A glutamate set between another glutamate and a lysine marked the binding site on the target, a transcriptional coactivator p15 (PC4) C-terminal domain-containing protein.

Target sequence: MPEFTFEIEEKLLVLSENDKGWTKELNRVSFNGAPAKYDIRSWSPDHTKMGKGITLTNDEFQIMVDAFSNKK

Starting antibody Fv: VH: QVQLVQSGAEVKKPGASVKVSCKASGYTFTAYVMHWVRQAPGQGLEWMGYIITHNGKTKYNEKFKGKATMTSDTSASTAYMELSSLRSDDTAVYYCARRSHLSLSLAYWGQGTTVTVSS VL: DIVMTQSPSTLSASVGDRVTITCKASQSISKYLAWYQQKPGKAPKLLISDASKLQSGVPSRFSGSGSGTEFTLTISSLQPDDFATYFCQQRDEEPYTFGQGTKLEIK

Here is the predicted structure of the unmutated complex.
Amino acid sequence: MPEFTFEIEEKLLVLSENDKGWTKELNRVSFNGAPAKYDIRSWSPDHTKMGKGITLTNDEFQIMVDAFSNKK
Amino acid sequence: QVQLVQSGAEVKKPGASVKVSCKASGYTFTAYVMHWVRQAPGQGLEWMGYIITHNGKTKYNEKFKGKATMTSDTSASTAYMELSSLRSDDTAVYYCARRSHLSLSLAYWGQGTTVTVSS
Amino acid sequence: DIVMTQSPSTLSASVGDRVTITCKASQSISKYLAWYQQKPGKAPKLLISDASKLQSGVPSRFSGSGSGTEFTLTISSLQPDDFATYFCQQRDEEPYTFGQGTKLEIK
């Protein structure tokens, strides 16, 4: 039976931490061995449990960055 | 300022091994994977793989599995690549490289380490 | 493995010329292509990311275009500093393969 797997490849930014030590983070994450994507998600303190989150393709992330950077 | 500084040139005999280092500065070492790229004399570039610096896990180009072993030392902000059972066709310049801040392209390169394998 | 085929292998040109180098992928790589410049004895230098995004500090005479399987690097008015070898690299799918290179020589 195949198991779900994940690998946090790059730990980019911690956005917030709650009273129980869960963090909301921006990382690059590989799911089931697939190439890493940008991922905004809550994580348990030891990063063994995933909370709710969303993945962004490299294109989606760049669109978001471009829109808010407005250059400079 | 991001810098990647590699260890010096090596001359080895067939059958030996070599360990190349890549010391990083100017950024959080554990935030980015470290890539390795080789270039044989007069030839093009070949992607060898990367190491996930914060946990030591690796992804290899299948061509280099069994030949290359990538490791890292987070306390020294240094990535390593060891080549085993050297042969003359392992003669090349070996680079470490890191992606740019916002794209997947390799923006930061070490100066290269020349490994020469000769009898 | 995705094969990246560059053409031409060698290009002779004069200062002031407009030059174009092409890179063809064996399957679609969307826009995930980089262009590098390399001079003898030096590490590659990133010129363009994501097919068309010029790196900071790279002269505006360099431009990139393409998507899918066919990509071009253009130098609009060649300068002496531009005589080098140019490589493309795809970043869509492991292994992240490079083209074989295009050597740009002074005529």

Binder residues carry the prefix H: (heavy chain) or L: (light chain), target residues have no prefix, and numbering runs sequentially along each chain. Every structure, and every gain, loss or lack of change, was computed rather than measured.

H:Arg99Gln, in CDR-H3, was expected to reduce affinity sharply relative to the starting design. The arginine had rested against Glu10 and formed a salt bridge with it, despite the like charge of Arg28 nearby. The glutamine variant could not be placed reliably on the target, leaving the cause uncertain.

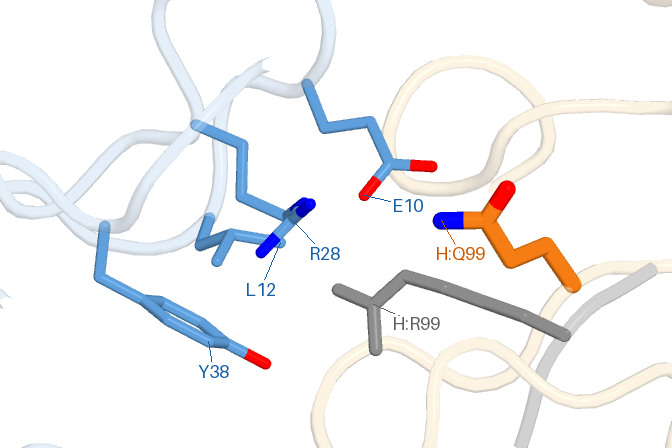
H:Arg99Gln is laid onto the earlier pose, with the old side chain gray, the new one orange, and target residues Glu10, Leu12, Arg28 and Tyr38 blue. The close-ups each come from a single predicted structure, whose polar contacts are dashed; the discussion ignores those that don't recur across predictions.

For H:His54Val, in CDR-H2, the predicted effect was strongly negative. The histidine had hydrogen-bonded to the backbone of Ile8 and leaned on Lys11. No dependable binding mode emerged with valine, perhaps because its short, nonpolar side chain cannot supply that bond.

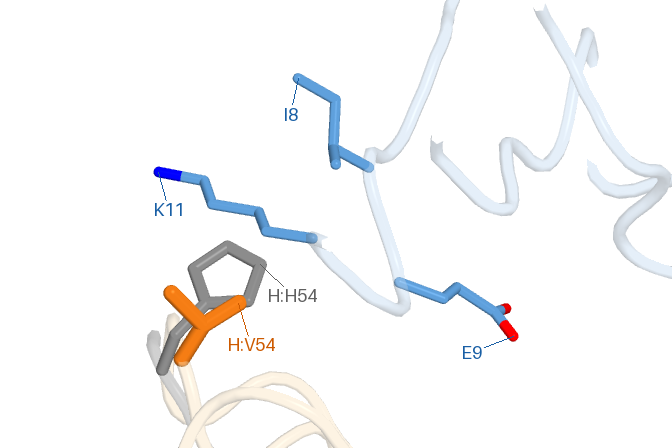
H:His54Val is overlaid on the earlier pose beside Ile8, Glu9 and Lys11.

H:Arg99Ser left predicted binding essentially unchanged. Serine only grazed Glu10, but H:Lys59 gained a salt bridge to Glu9 and H:Leu104 settled against Arg28, which may have compensated. Losing the Glu10 salt bridge was therefore not enough to explain the glutamine result. Arginine was retained.

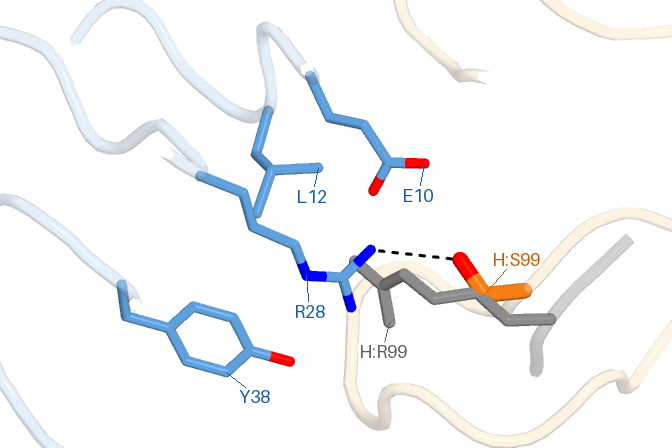
H:Arg99Ser is shown with Glu10, Leu12, Arg28 and Tyr38.

In CDR-L1, L:Ser30Thr had a neutral predicted effect. Serine had only brushed Asp59, and threonine made no lasting contact, so there was apparently little to lose.

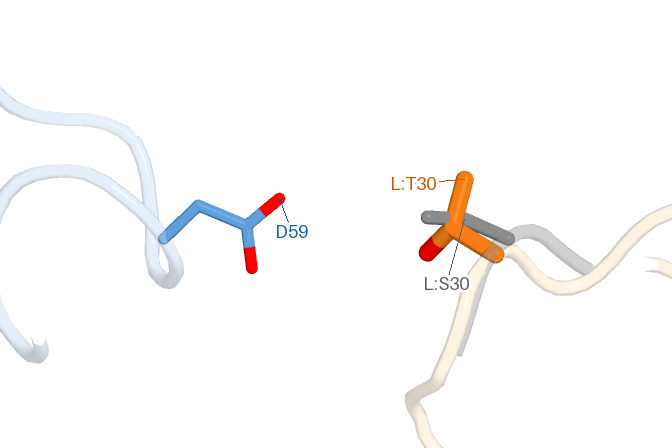
L:Ser30Thr appears beside Asp59.

With H:Ile52Trp, in CDR-H2, predicted binding was greatly reduced. Isoleucine had lain against Glu7 and Glu9, whose side chains offer nonpolar methylene groups beneath their charged tips. The variant had no convincing placement, suggesting that the indole was too bulky for this spot.

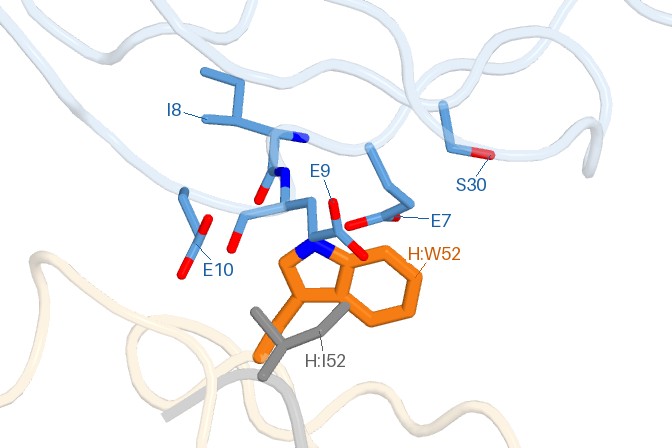
H:Ile52Trp is shown with Glu7, Ile8, Glu9 and Glu10.

H:Tyr50Ile, in the same loop, was expected to leave affinity about the same. Tyrosine had packed against Glu9 and hydrogen-bonded to it, whereas isoleucine scarcely reached it. A new salt bridge from H:Lys59 to Glu9 may have made up the difference.

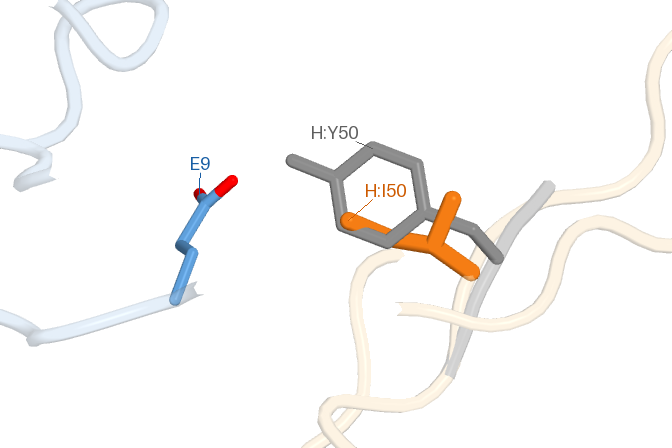
H:Tyr50Ile appears next to Glu9.

H:Ser103Arg, in CDR-H3, was expected to enhance affinity. Serine had made no stable target contact, while arginine lay along Gln62 and hydrogen-bonded to it. The backbone of H:Leu102 also gained a bond to Gln62, so the longer side chain plausibly helped the loop engage the target's helix. This variant replaced the start as the best design so far.

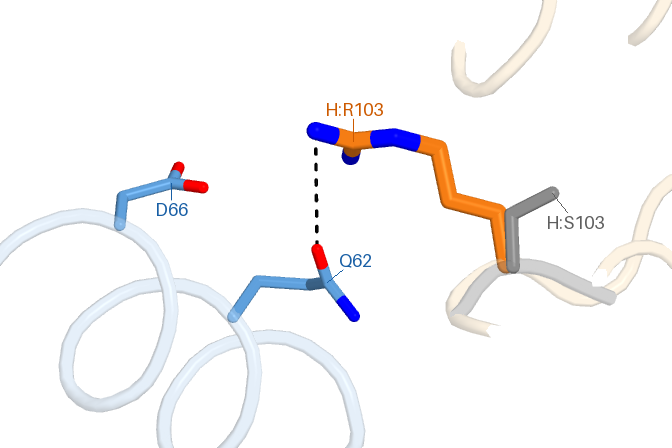
H:Ser103Arg is shown with Gln62 and Asp66.

On that background, H:Tyr50Phe made little difference to predicted binding. The ring still sat against Glu9, but the hydrogen bond went with the hydroxyl. Together with the isoleucine variant, this suggested that the bond was dispensable. Tyrosine stayed.

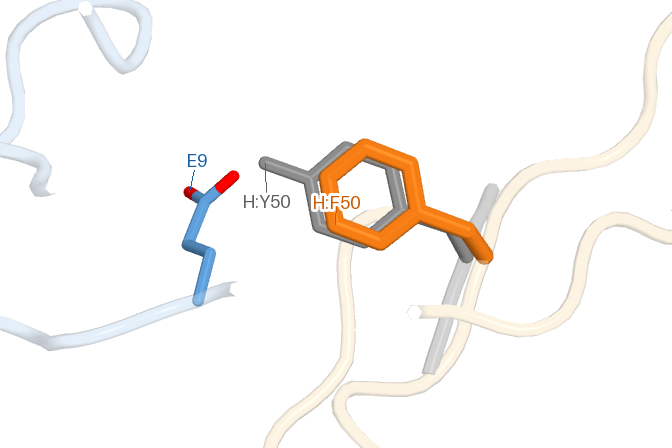
H:Tyr50Phe is drawn beside Glu9.

The predicted effect of H:Ala31Glu, in CDR-H1, was neutral. Both residues only skimmed Glu10, Lys11 and Leu12, and the added carboxylate formed no salt bridge with the lysine. The edit was set aside.

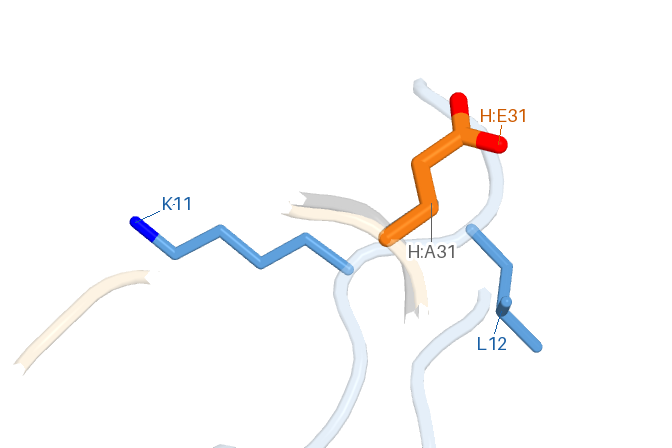
H:Ala31Glu appears with Lys11 and Leu12.

H:Asn55Trp, in CDR-H2, had a large negative predicted effect. Asparagine had hydrogen-bonded to Glu7, and the tryptophan variant yielded no trustworthy complex. A large ring in place of a compact polar group may have both disrupted that bond and crowded the strand.

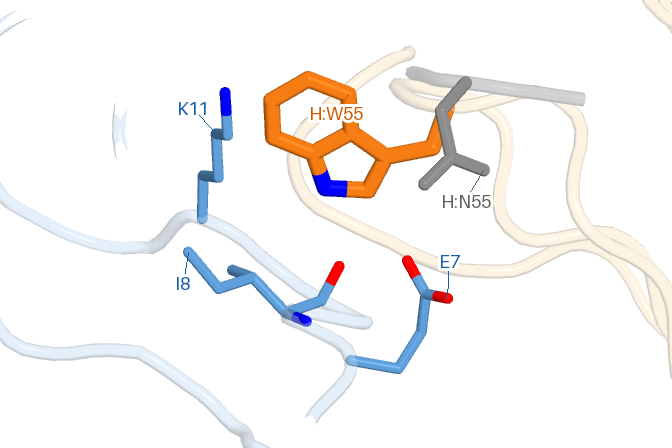
H:Asn55Trp is laid onto the earlier pose near Glu7, Ile8 and Lys11.

After the charge reversal H:Arg103Asp, predicted binding was about the same. Aspartate hardly touched Gln62, and the backbone bond from H:Leu102 to that residue disappeared as well. The contacts did not explain this tolerance, which cautioned against crediting arginine's earlier gain simply to its charge or those bonds. The best design so far kept arginine.

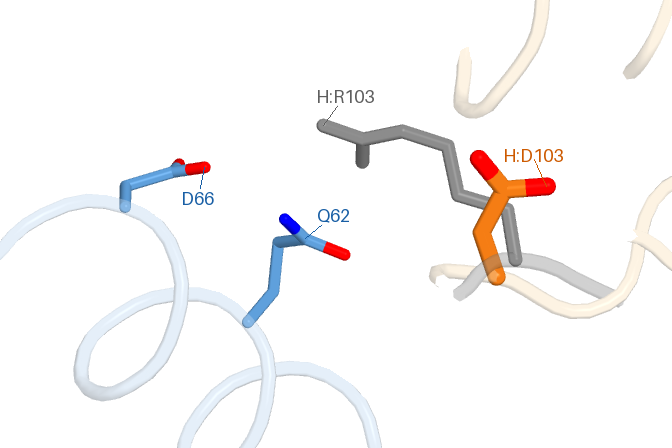
H:Arg103Asp is drawn with Gln62 and Asp66.

In CDR-H1, H:Val33Arg was expected to reduce affinity severely. Valine had nestled against Glu9 and Glu10 while its backbone hydrogen-bonded to Glu10. Although arginine's charge complements these acids, the variant found no reliable placement, probably because the long side chain lacked room.

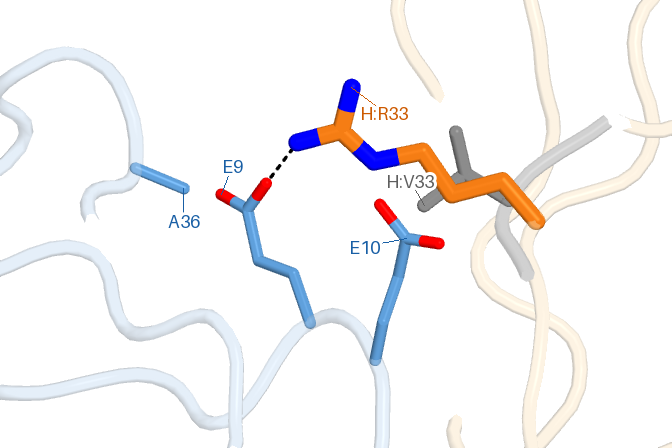
H:Val33Arg is shown with Glu9, Glu10 and Ala36.

L:Tyr32Arg, in CDR-L1, left predicted binding roughly unchanged. Tyrosine's packing against Asn58 and hydrogen bond to Asp59 gave way to a salt bridge with Asp59. Hydrogen bonds were also lost from H:Lys59 to the Gly33 backbone and from H:Leu102 and H:Arg103 to Gln62, possibly cancelling the benefit of the charge pair. The edit was not kept.

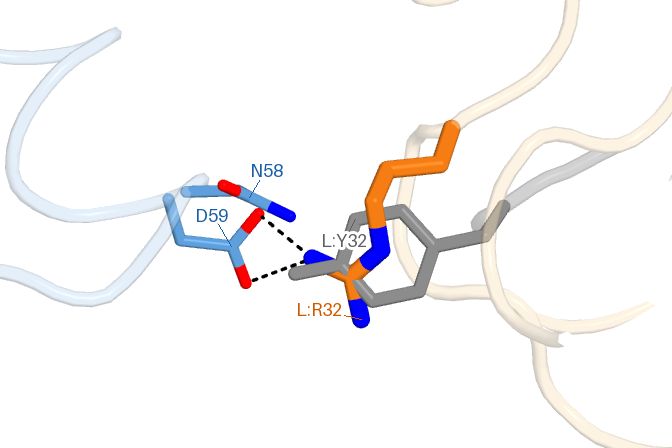
L:Tyr32Arg appears beside Asn58 and Asp59.

For H:Val33Ala, the predicted effect was negative, though less so than with arginine. The backbone bond to Glu10 survived, but the packing against Glu9 and Glu10 did not. Elsewhere, H:His54 gained contact with Ile8 and H:Lys59 lost its bond to Gly33. Valine seemed to fill a space that alanine left open and arginine overfilled.

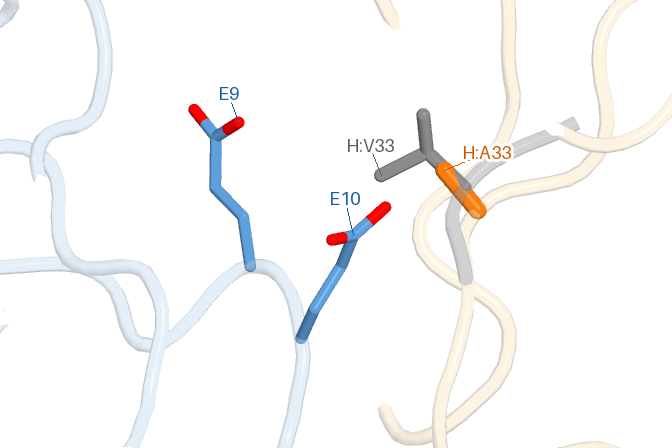
H:Val33Ala is drawn with Glu9 and Glu10.

With H:His101Phe, in CDR-H3, predicted binding was improved. Histidine had held no steady contact, whereas phenylalanine pressed against Leu12 and Leu13, probably burying nonpolar surface. L:Tyr32 gained a hydrogen bond to the Asn58 backbone, while H:Lys59 lost its Gly33 bond and H:Arg103 its packing against Gln62. The edit joined H:Ser103Arg in the best design so far.

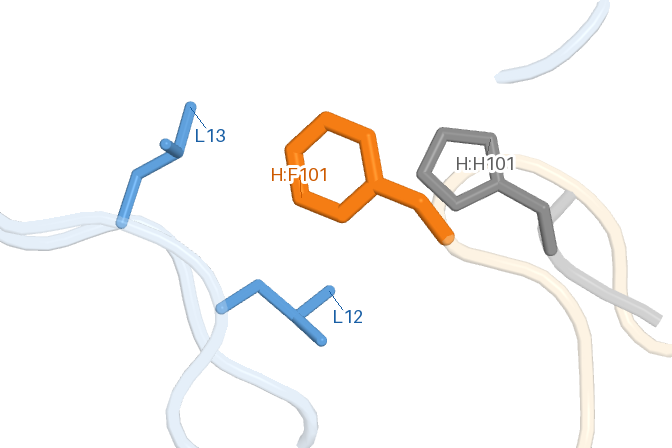
H:His101Phe is shown beside Leu12 and Leu13.

H:Asn55Ser had a positive predicted effect and was carried forward. Serine hydrogen-bonded to Glu7 just as asparagine had, so the contacts did not account for the gain. A smaller donor may fit more easily here, which would agree with the tryptophan result.

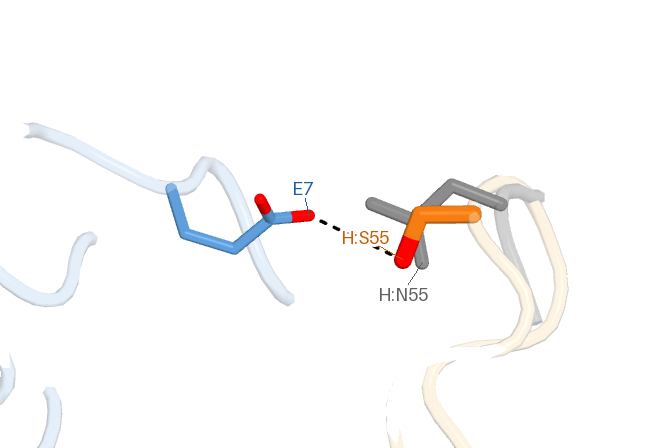
H:Asn55Ser appears next to Glu7.

The best design overall combined H:Asn55Ser, H:His101Phe and H:Ser103Arg. Its predicted binding was greatly improved over the start, and its interface was modelled with moderate confidence.

Final sequence: VH: QVQLVQSGAEVKKPGASVKVSCKASGYTFTAYVMHWVRQAPGQGLEWMGYIITHSGKTKYNEKFKGKATMTSDTSASTAYMELSSLRSDDTAVYYCARRSFLRLSLAYWGQGTTVTVSS VL: DIVMTQSPSTLSASVGDRVTITCKASQSISKYLAWYQQKPGKAPKLLISDASKLQSGVPSRFSGSGSGTEFTLTISSLQPDDFATYFCQQRDEEPYTFGQGTKLEIK

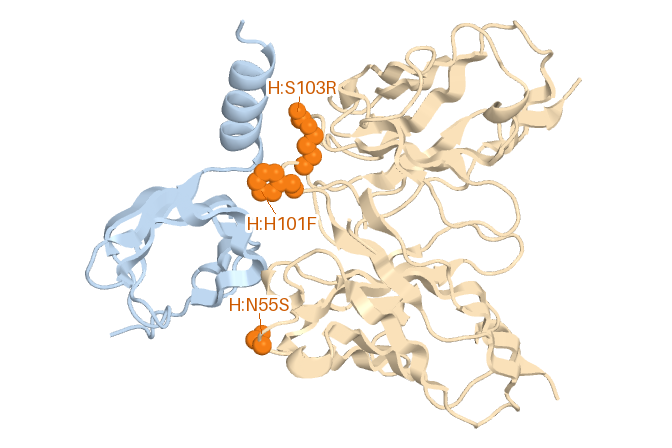
The whole final complex shows the target in pale blue, the binder in pale orange, and side chains differing from the start as orange spheres.

Along the target's acidic strand, the predictions favored a close fit: medium-sized branched side chains at H:Val33 and H:Ile52 against Glu7, Glu9 and Glu10, H:His54 bonding to the Ile8 backbone, and a small donor, H:Ser55, for Glu7. Beside this strand they favored a nonpolar ring, H:Phe101, over Leu12 and Leu13. On the helix, H:Arg103 reached Gln62 and Asp66 in the final model, although aspartate had been tolerated there, and L:Tyr32 engaged Asn58 and Asp59. Lysines paired with acids around the site (H:Lys57 with Glu7, H:Lys59 with Glu9, L:Lys31 and L:Lys53 with Asp66), but no variant tested them.

The predictions allowed some latitude at H:Ala31, H:Tyr50, L:Ser30 and L:Tyr32, while H:Arg99 accepted serine but not glutamine. They argued against tryptophan at H:52 or H:55, valine at H:54, and either alanine or arginine at H:33. Even on this acidic surface, added positive charge appeared to be no substitute for a side chain of suitable size.